Designing a minibinder against a Microbacterium helicase-associated domain protein

The target is a helicase-associated domain-containing protein from Microbacterium, possibly just one domain of it.

Target sequence: MTAHRKDTPRSAATASRFAQTVGELAAAVRRRDGALPSAGSPDPADVRLARWLAKRRWEAGRGLLSDDRVRLLDRAVPRWRESTHSRAGFEAALAECADWLRSRGHLPRSAGGGPTETRLGRWIVARRYDAGIGRLSLGHAERLDADLDGWRVASAPSRR

The starting binder is a 79-residue helical miniprotein: MKLSKEELDYLKELFDNILAEVNPDDDDEDEETDKFYEKLFKKVAEKYLKNPEDEKIFFKLADFVKKEVEKFKKRKRKR

The two are predicted to dock like this:
């Protein structure tokens, strides 16, 4: 009897493709001396792997990635879950925005007309977006509430 | 005006996260799809840079990406 009670040919083929892609990711990480491939790479293969990895992280965050697949990734690419933007630069940008607020009396605005103010204002707009889609950590939201009073509300257009 | 490294990294993560939400599994291993995503990201970056004052820019970029991916899937399916 050749029929398998639990597995189907599609299920086995999908499992094999997953393992193959994990192998490709591991090889790319080795070429980059342990760094994860970036969606910004000029190499299309790295872009595909970065996109593939974003899906796996999204699935893992929702409990949709099977334990077997998590174990395969953990073994082949131990740091696969690390976010490229999770904490990098948050403290520095927050400090710059807070210094702006303290010295100028208002939050930096993306339409403020100068390159520094525009950069800081856009950073705040990105934090509002993160909050609006449920991707801003509680800890970061508390820091913004504490240090950047008014950050949740779009800048008023009033000026001279 | 140029994207800073931080801005580029944020846009790339935003783009990848949107694709992860709207794309069902692992059906994209062809050159046409890869070129489409590459071109789409360039459009995202251009729209971001052209609209520095738009406080809803990231919601608009997300909507734009979702609509463009859906159109692309329909074109591929009709073939």
């Amino acid at each position: 009897m050749t029929a398998h009670r639990k597995d189907t040919p599609r299920s086995a083929a999908t499992a094999s493709r997953f393992a193959q892609t994990v192998g490709e990711l591991a090889a790319a990480v080795r070429r980059r001396d342990g760094a994860l491939p970036s969606a910004g790479s000029p190499d299309p293969a790295d872009v595909r792997l970065a996109r593939w990895l974003a899906k796996r992280r999204w699935e893992a965050g929702r409990g949709l990635l099977s334990d077997d697949r998590v174990r395969l990734l953990d073994r082949a690419v131990p740091r696969w879950r690390e976010s490229t933007h999770s904490r990098a630069g948050f403290e520095a940008a927050l400090a710059e925005c807070a210094d702006w607020l303290r010295s100028r009396g208002h939050l930096p605005r993306s339409a403020g007309g100068g390159p520094t103010e525009t950069r800081l204002g856009r950073w705040i707009v990105a934090r509002r977006y993160d909050a609006g889609i449920g991707r801003l950590s509680l800890g970061h939201a508390e820091r913004l509430d504490a240090d950047l009073d008014g950050w949740r509300v779009a800048s008023a257009p009033s000026r001279r | 005006m140029k994207l800073s490294k931080e801005e580029l990294d944020y846009l790339k993560e935003l783009f990848d996260n949107i694709l992860a939400e709207v794309n069902p599994d692992d059906d994209d291993e062809d050159e046409e799809t890869d070129k489409f995503y590459e071109k789409l990201f360039k459009k995202v970056a251009e729209k971001y840079l052209k609209n520095p004052e738009d406080e809803k820019i990231f919601f608009k970029l997300a909507d734009f990406v979702k609509k463009e991916v859906e159109k692309f899937k329909k074109r591929k399916r009709k073939r």

The target's site has two main, largely helical patches. One is basic, with Arg48, Arg51, Lys55 and Arg56 near Trp58. The other presents Val125, Ala126 and Tyr129 among the charged Arg122, Arg128 and Asp130. All structures here, and all gains, losses and neutral effects, are computed rather than measured. Each variant is compared with the reference, the best design so far.

1. Y10K and D34W change the binder's first and second helices. Tyr10 lies against target Ala126 and Asp130, hydrogen bonding to both, while Asp34 pairs with target Arg51. After these edits, the binder is predicted to hold on more loosely than the reference. Lys10 forms a salt bridge with Asp130 but sits near the target's positive Arg127, and Trp34 only grazes target Val47. Losing either the tyrosine's contacts or the aspartate's charge could be responsible.

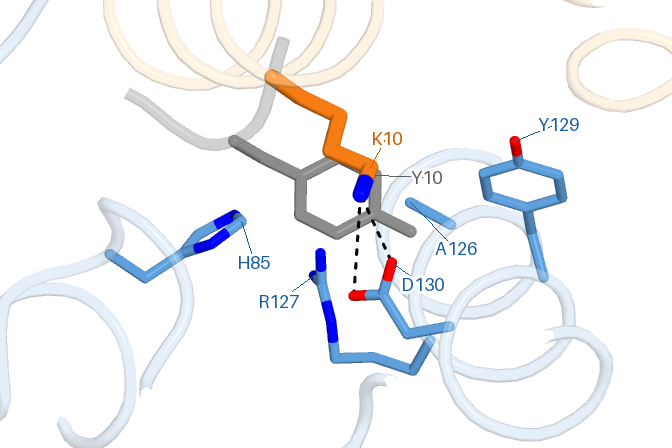
Y10K near target Ala126, Arg127 and Asp130, with the old side chain gray, the new one orange and target residues blue. Dashes in these pictures mark polar contacts in a single prediction; a bond that most other predictions lack is treated as absent in the text.

2. E21V and N23Y alter the end of helix 1 and the following loop, where Glu21 rests on target Trp58 and Asn23 brushes target Lys55. The computed effect on binding is strongly unfavorable. Val21 and Tyr23 keep those contacts, but binder Lys12 leaves target Ala39 and binder Asp26 loses its salt bridge to target Arg56. The edits may disturb how the helix leads into the loop.

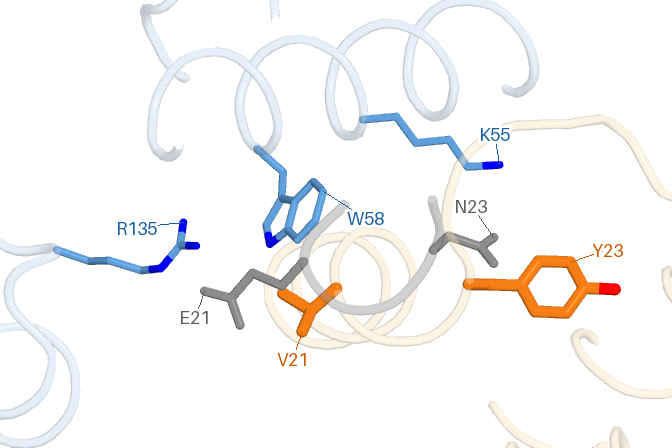
E21V and N23Y with target Lys55, Trp58 and Arg135.

3. E13P and D16N both fall in helix 1. Glu13 hydrogen bonds to target Thr84, and Asp16 lies against target Arg51 and Ala54. The pair makes predicted binding much weaker. Pro13 only skims target Ala39, while Asn16 stays on Arg51. Proline may distort the helix, and removing two acids beside a basic surface may also cost something.

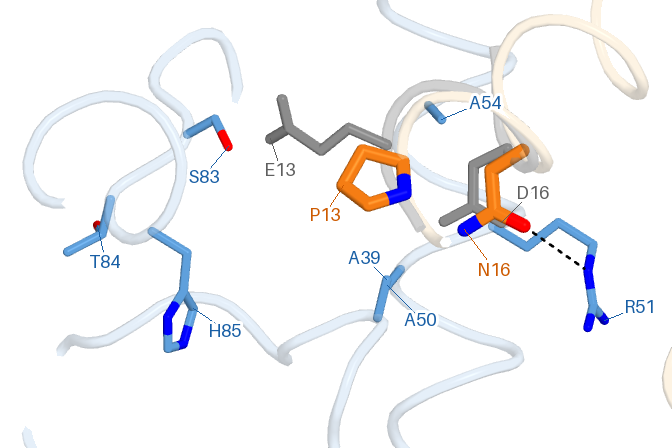
E13P and D16N with target Ala39, Arg51, Ala54 and Thr84.

4. E7D shortens a helix 1 residue with no steady target contact, and E55A trims a loop glutamate that touches target Val125 and pairs with target Arg128. The complex is expected to form about as readily as before. Asp7 grazes target Arg122, Ala55 hardly reaches Val125, and the pose shifts, giving helix 1 new contacts at target Ser38 and Ala39. The salt bridge seems dispensable here, perhaps because the shift compensates.

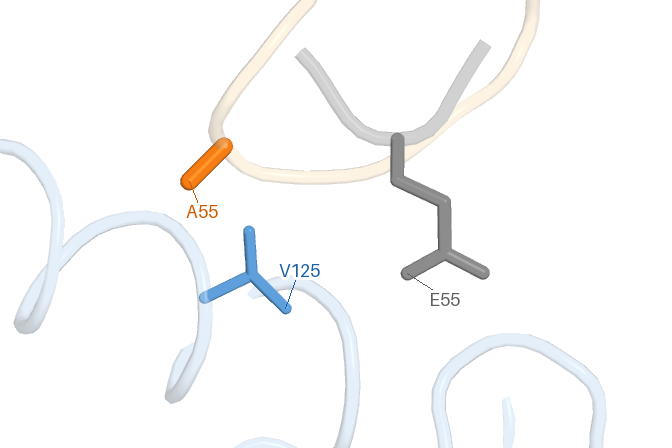
E55A beside target Val125, with the old binder laid onto the new pose.

5. D9E lengthens a helix 1 residue that makes no lasting contact, and F58L replaces a helix 3 ring lying on target Val125, Ala126 and Tyr129. All told, this variant is predicted to bind more strongly, and it becomes the reference. Glu9 just reaches target Ser38 and Gly40, while Leu58 keeps the ring's partners. Leucine may fit this hydrophobic patch more comfortably, and glutamate favors helices more than aspartate, but neither edit can be credited alone.

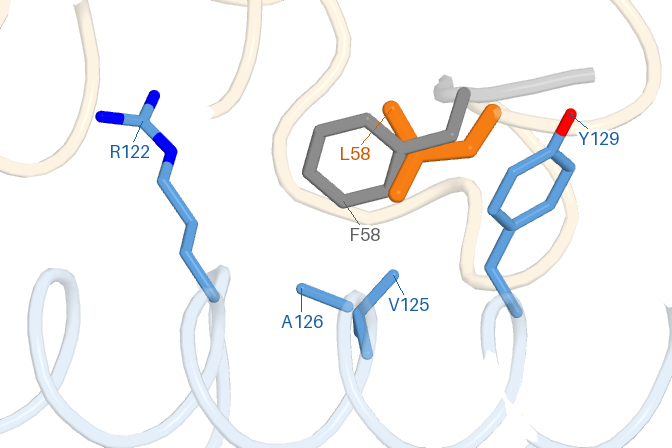
F58L with target Arg122, Val125, Ala126 and Tyr129.

6. E6T and K12N change helix 1, where Glu6 now brushes target Trp123 and Lys12 rests on target Ala39. Afterward, the modelled binder holds on more loosely than the reference. Thr6 has no steady partner and Asn12 only grazes target Gly40. The pose shifts, and despite some new contacts, binder Tyr10 loses its hydrogen bond to the target's Ala126 backbone. Shorter side chains with lower helix propensity may seat this helix less well.

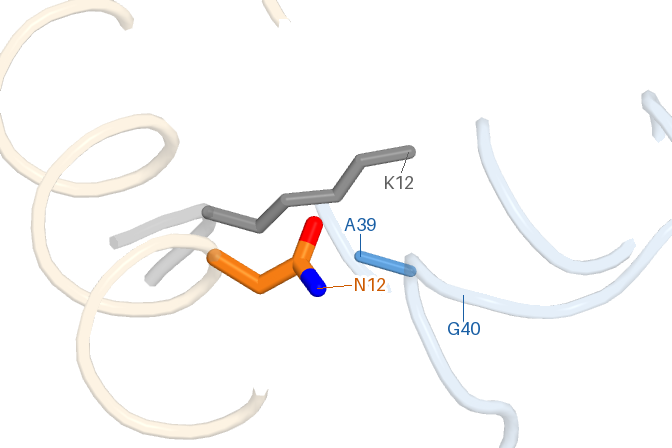
K12N beside target Ala39 and Gly40.

7. E29Y and E53G remove an acid from each of two binder loops. Glu29 lies against target Arg48, and Glu53 lightly touches target Ala111. The predicted effect is strongly unfavorable. The variant cannot be placed reliably on the target, so there are no new contacts to interpret. Lost negative charge or a floppier loop could contribute, and this pair cannot separate them.

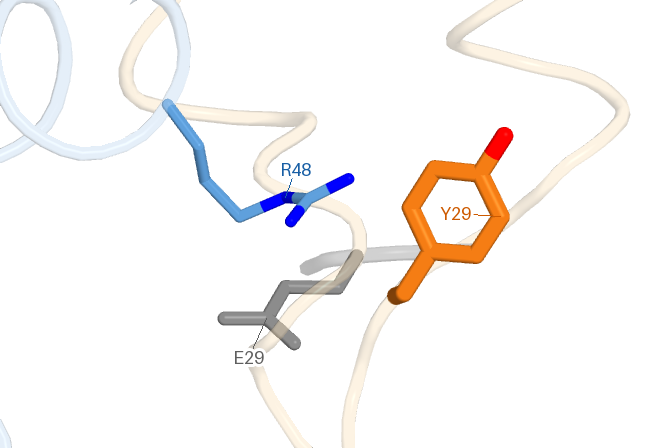
E29Y near target Arg48, with the variant laid onto the earlier design's pose.

8. A20K and E55R add positive charge. Ala20, in helix 1, sits against target Lys55 and Trp58, while binder Glu55 pairs with target Arg128 and touches target Val125, Ala154 and Ser155. The edits make computed binding much weaker. The binder adopts a different pose, with Lys20 over at target Ala126, Tyr129 and Asp130, and Arg55 lacking any steady contact. Crowding at position 20 or charge repulsion at either position may disfavor the original pose.

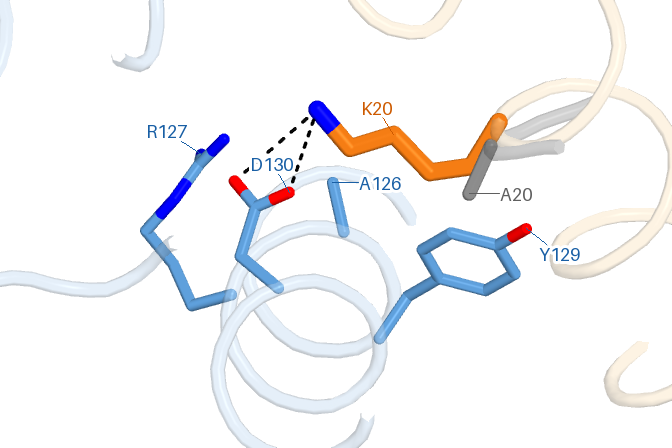
A20K with target Ala126, Arg127, Tyr129 and Asp130, the old binder laid onto the new pose.

9. F59Y adds a hydroxyl to a helix 3 ring that rests on target Tyr129. The complex is predicted to form more readily, and the edit joins D9E and F58L in the reference. Tyr59 rests on the same residue with no new hydrogen bond, so the contacts do not explain the gain. A more polar ring tip may simply suit this spot.

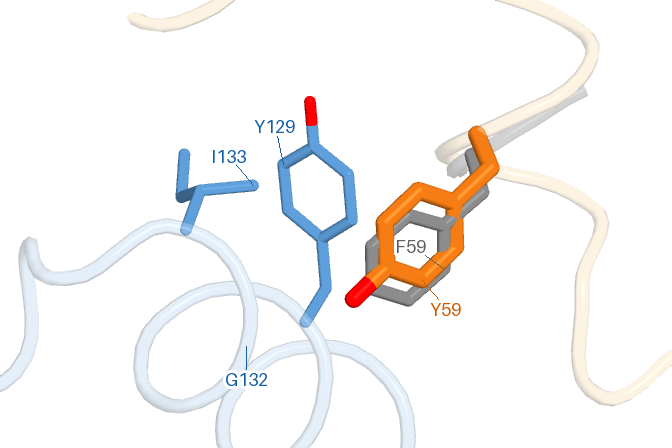
F59Y with target Tyr129, Gly132 and Ile133.

10. E29Y now comes alone, in a reference where binder Glu29 forms a salt bridge with target Arg48. This variant is predicted to bind far more weakly. Again no reliable pose emerges, so E29Y could account for variant 7 without E53G. The acid may anchor its loop to the basic patch, although the tyrosine's bulk could also be at fault.

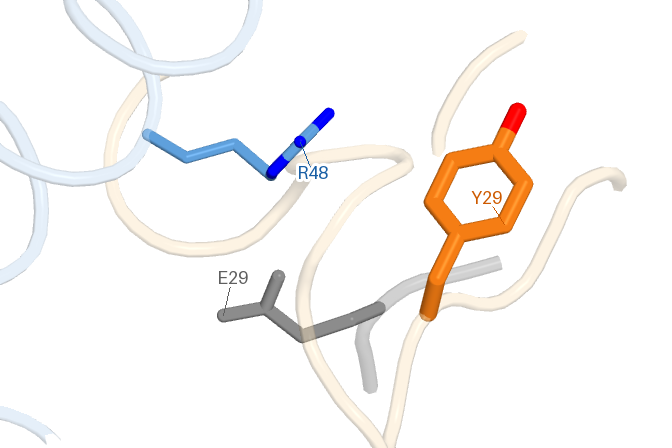
E29Y alone beside target Arg48, with the variant laid onto the earlier design's pose.

11. D16F and D26I put hydrophobic side chains in place of acids that pair with target Arg51 and Arg56, respectively. The binder is expected to hold on about as tightly as the reference. Phe16 spreads over target Ala39, Val47, Ala50 and Arg51, and Ile26 leans on target Lys55. Binder Leu19 leaves Arg51, while binder Asp34 picks up a salt bridge to it. The new packing and replacement ion pair plausibly offset the losses.

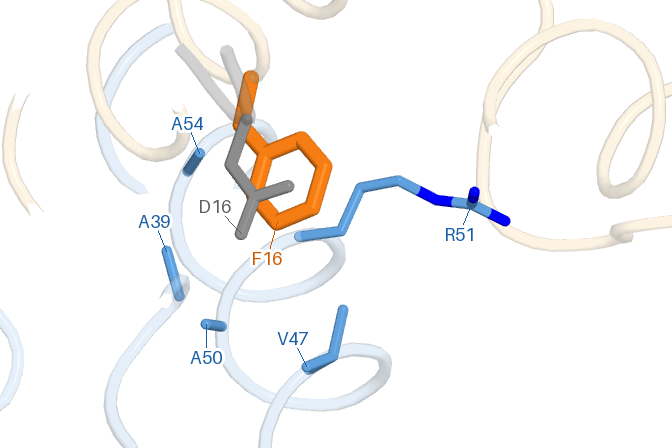
D16F among target Ala39, Val47, Ala50 and Arg51.

12. E13N and Y37V shorten two side chains. Glu13 now hydrogen bonds to target Ser83, and Tyr37, in helix 2, lies against target Arg51. The computed effect is strongly unfavorable. Asn13 only skims target Ala39, Val37 scarcely reaches Arg51, and binder Asp16 and Leu19 both lose that arginine. Tyr37 may hold Arg51 in place for its neighbors, though losing Glu13 could matter as much.

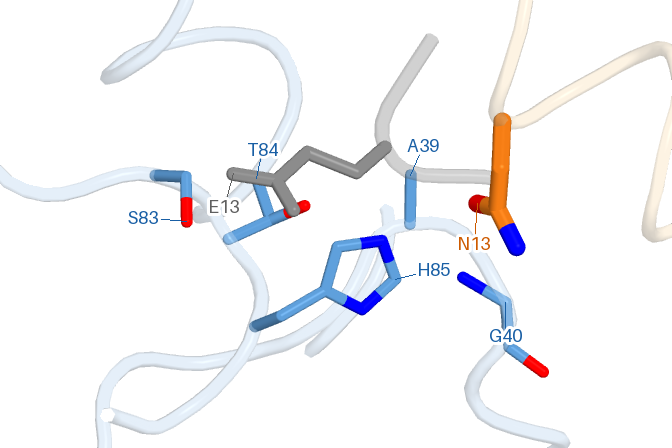
E13N with target Ala39, Ser83 and Thr84.

13. D26I by itself removes the loop aspartate that pairs with target Arg56. It makes essentially no difference to predicted binding. Ile26 settles against target Arg51 and Lys55, and the backbone of binder Ala20 gains a hydrogen bond to that lysine. Packing along these long side chains apparently substitutes for the salt bridge, which suggests that D16F is also roughly neutral in variant 11.

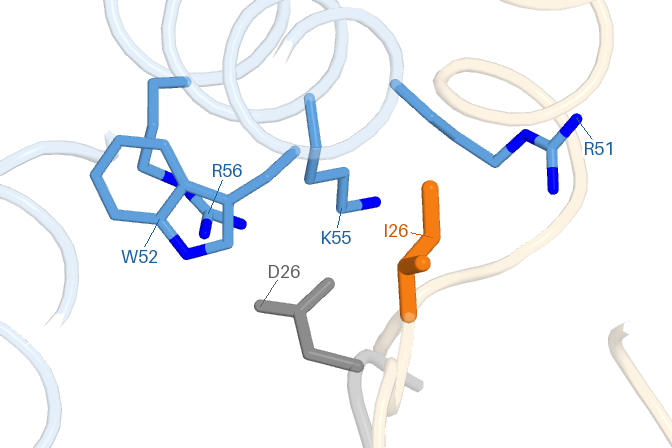
D26I with target Arg51, Lys55 and Arg56.

14. A62H enlarges a helix 3 residue that only just reaches target Tyr129. Upon this edit, the modelled complex forms less readily. His62 gains a hydrogen bond to Tyr129, so the contacts alone do not explain the loss. Accommodating and desolvating a larger polar ring may cost more than the bond returns.

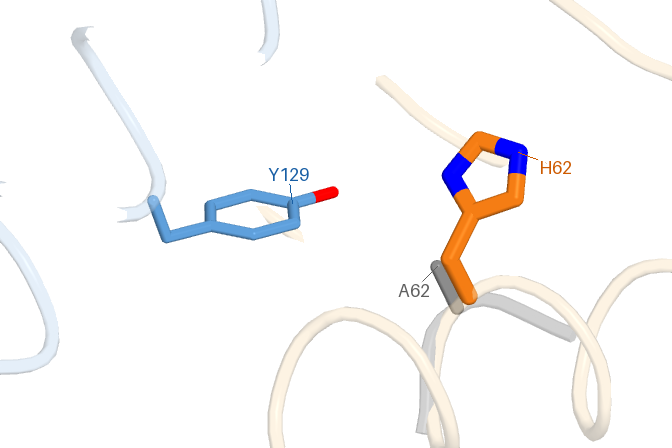
A62H beside target Tyr129.

15. L58W places a large aromatic where binder Leu58 touches target Ala126 and Tyr129. All told, the variant is predicted to bind far more weakly. The tryptophan touches both residues and target Val125 too, much as the original phenylalanine does. Since all three side chains find similar partners, fit is the likelier issue, with the indole probably too bulky to sit comfortably.

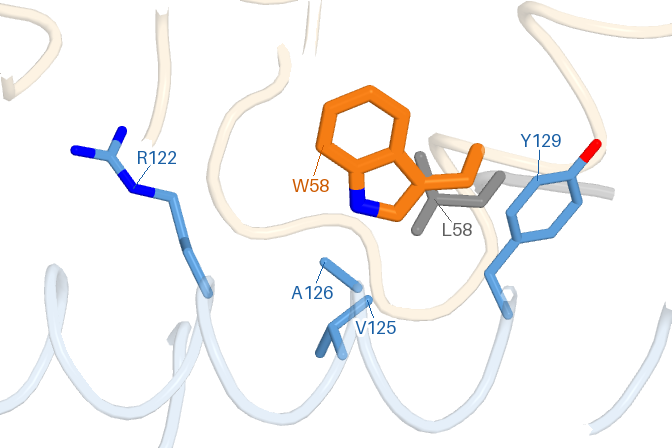
L58W with target Val125, Ala126 and Tyr129.

16. D16E lengthens the acid paired with target Arg51, and E53V replaces the loop glutamate resting on target Ala111. After these edits, the binder is predicted to hold on more loosely than the reference. Glu16 keeps the salt bridge and reaches target Ala39, while Val53 makes a backbone hydrogen bond to target Ser110. Among other adjustments, binder Leu58 loses target Ala126. That change or the lost loop charge may matter, but neither edit is isolated.

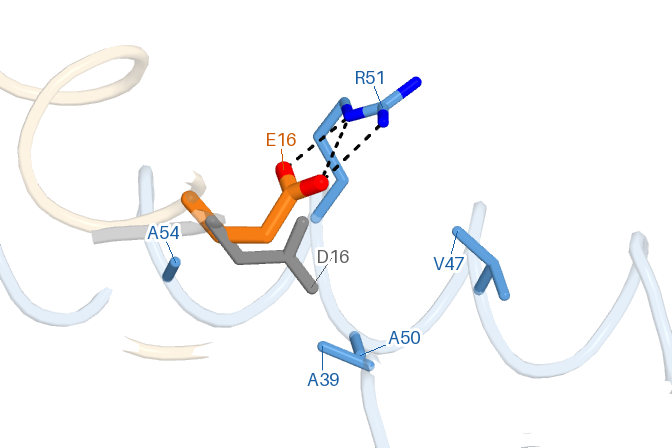
D16E with target Ala39, Ala50 and Arg51.

17. E53D shortens the same glutamate at target Ala111 while keeping its charge. The computed effect is about neutral. Asp53 only brushes target Ser110 and Ala111, and binder Asp28 gains a salt bridge to target Arg17. Close packing at position 53 seems unnecessary, at least while the residue stays acidic.

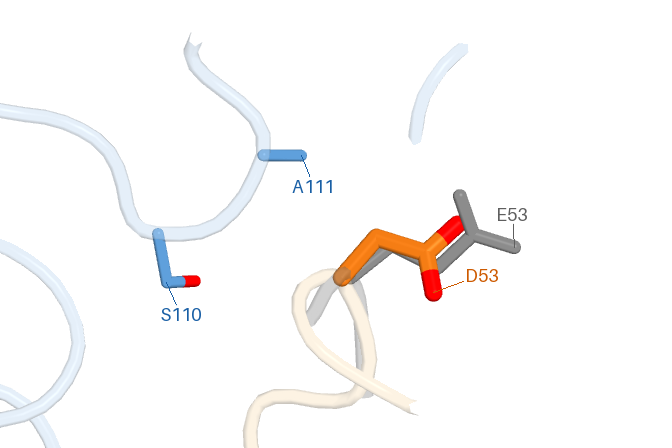
E53D beside target Ser110 and Ala111.

18. E55K reverses the charge of the binder glutamate that pairs with target Arg128 and touches target Ala154. It makes predicted binding much weaker. The lysine keeps the Ala154 contact but loses the salt bridge. Because alanine is tolerated in variant 4, placing a positive charge near Arg128 is probably the larger problem, which also fits the arginine in variant 8.

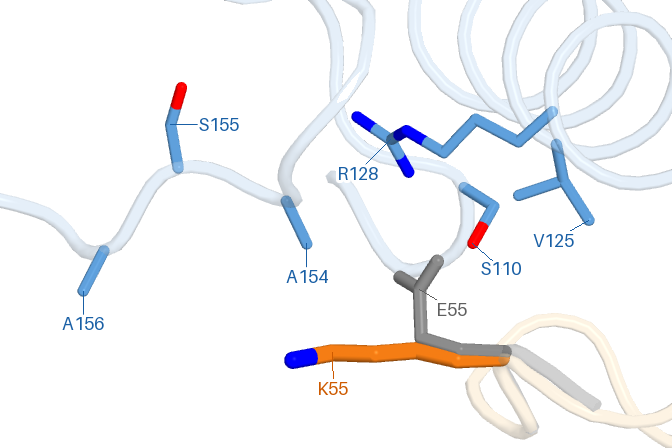
E55K with target Val125, Arg128 and Ala154.

The best design overall is variant 9, carrying D9E, F58L and F59Y. It is predicted to bind better than the start, and its interface is modelled with confidence.

Final sequence: MKLSKEELEYLKELFDNILAEVNPDDDDEDEETDKFYEKLFKKVAEKYLKNPEDEKILYKLADFVKKEVEKFKKRKRKR

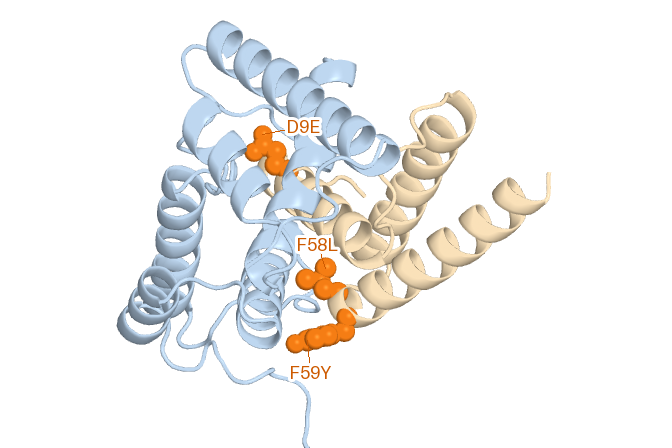
The final complex, with the target pale blue, the binder pale orange and the side chains changed by D9E, F58L and F59Y as orange spheres.

The predictions favor a binder that combines compact hydrophobic packing around target Ala126 and Tyr129 with acids facing the target's arginines. On the binder, Tyr10, Leu14, Leu58 and Tyr59 supply that packing. Tyrosine at 59 is the only gain traced to a single edit, while leucine at 58 shares its credit with Glu9. Tryptophan at 58 and histidine in place of Ala62 are best avoided, even though both add contacts.

Among the binder's loop residues, the predictions favor keeping Glu29 opposite target Arg48 and keeping positive charge out of position 55, opposite target Arg128. Binder positions 16 and 26 are more forgiving, accepting phenylalanine and isoleucine when packing replaces their salt bridges, and position 53 takes either acid. Binder Tyr10, Lys12, Glu13, Ala20, Glu21 and Tyr37 are worth retaining, and proline is best kept out of helix 1, although that advice rests on paired edits alone.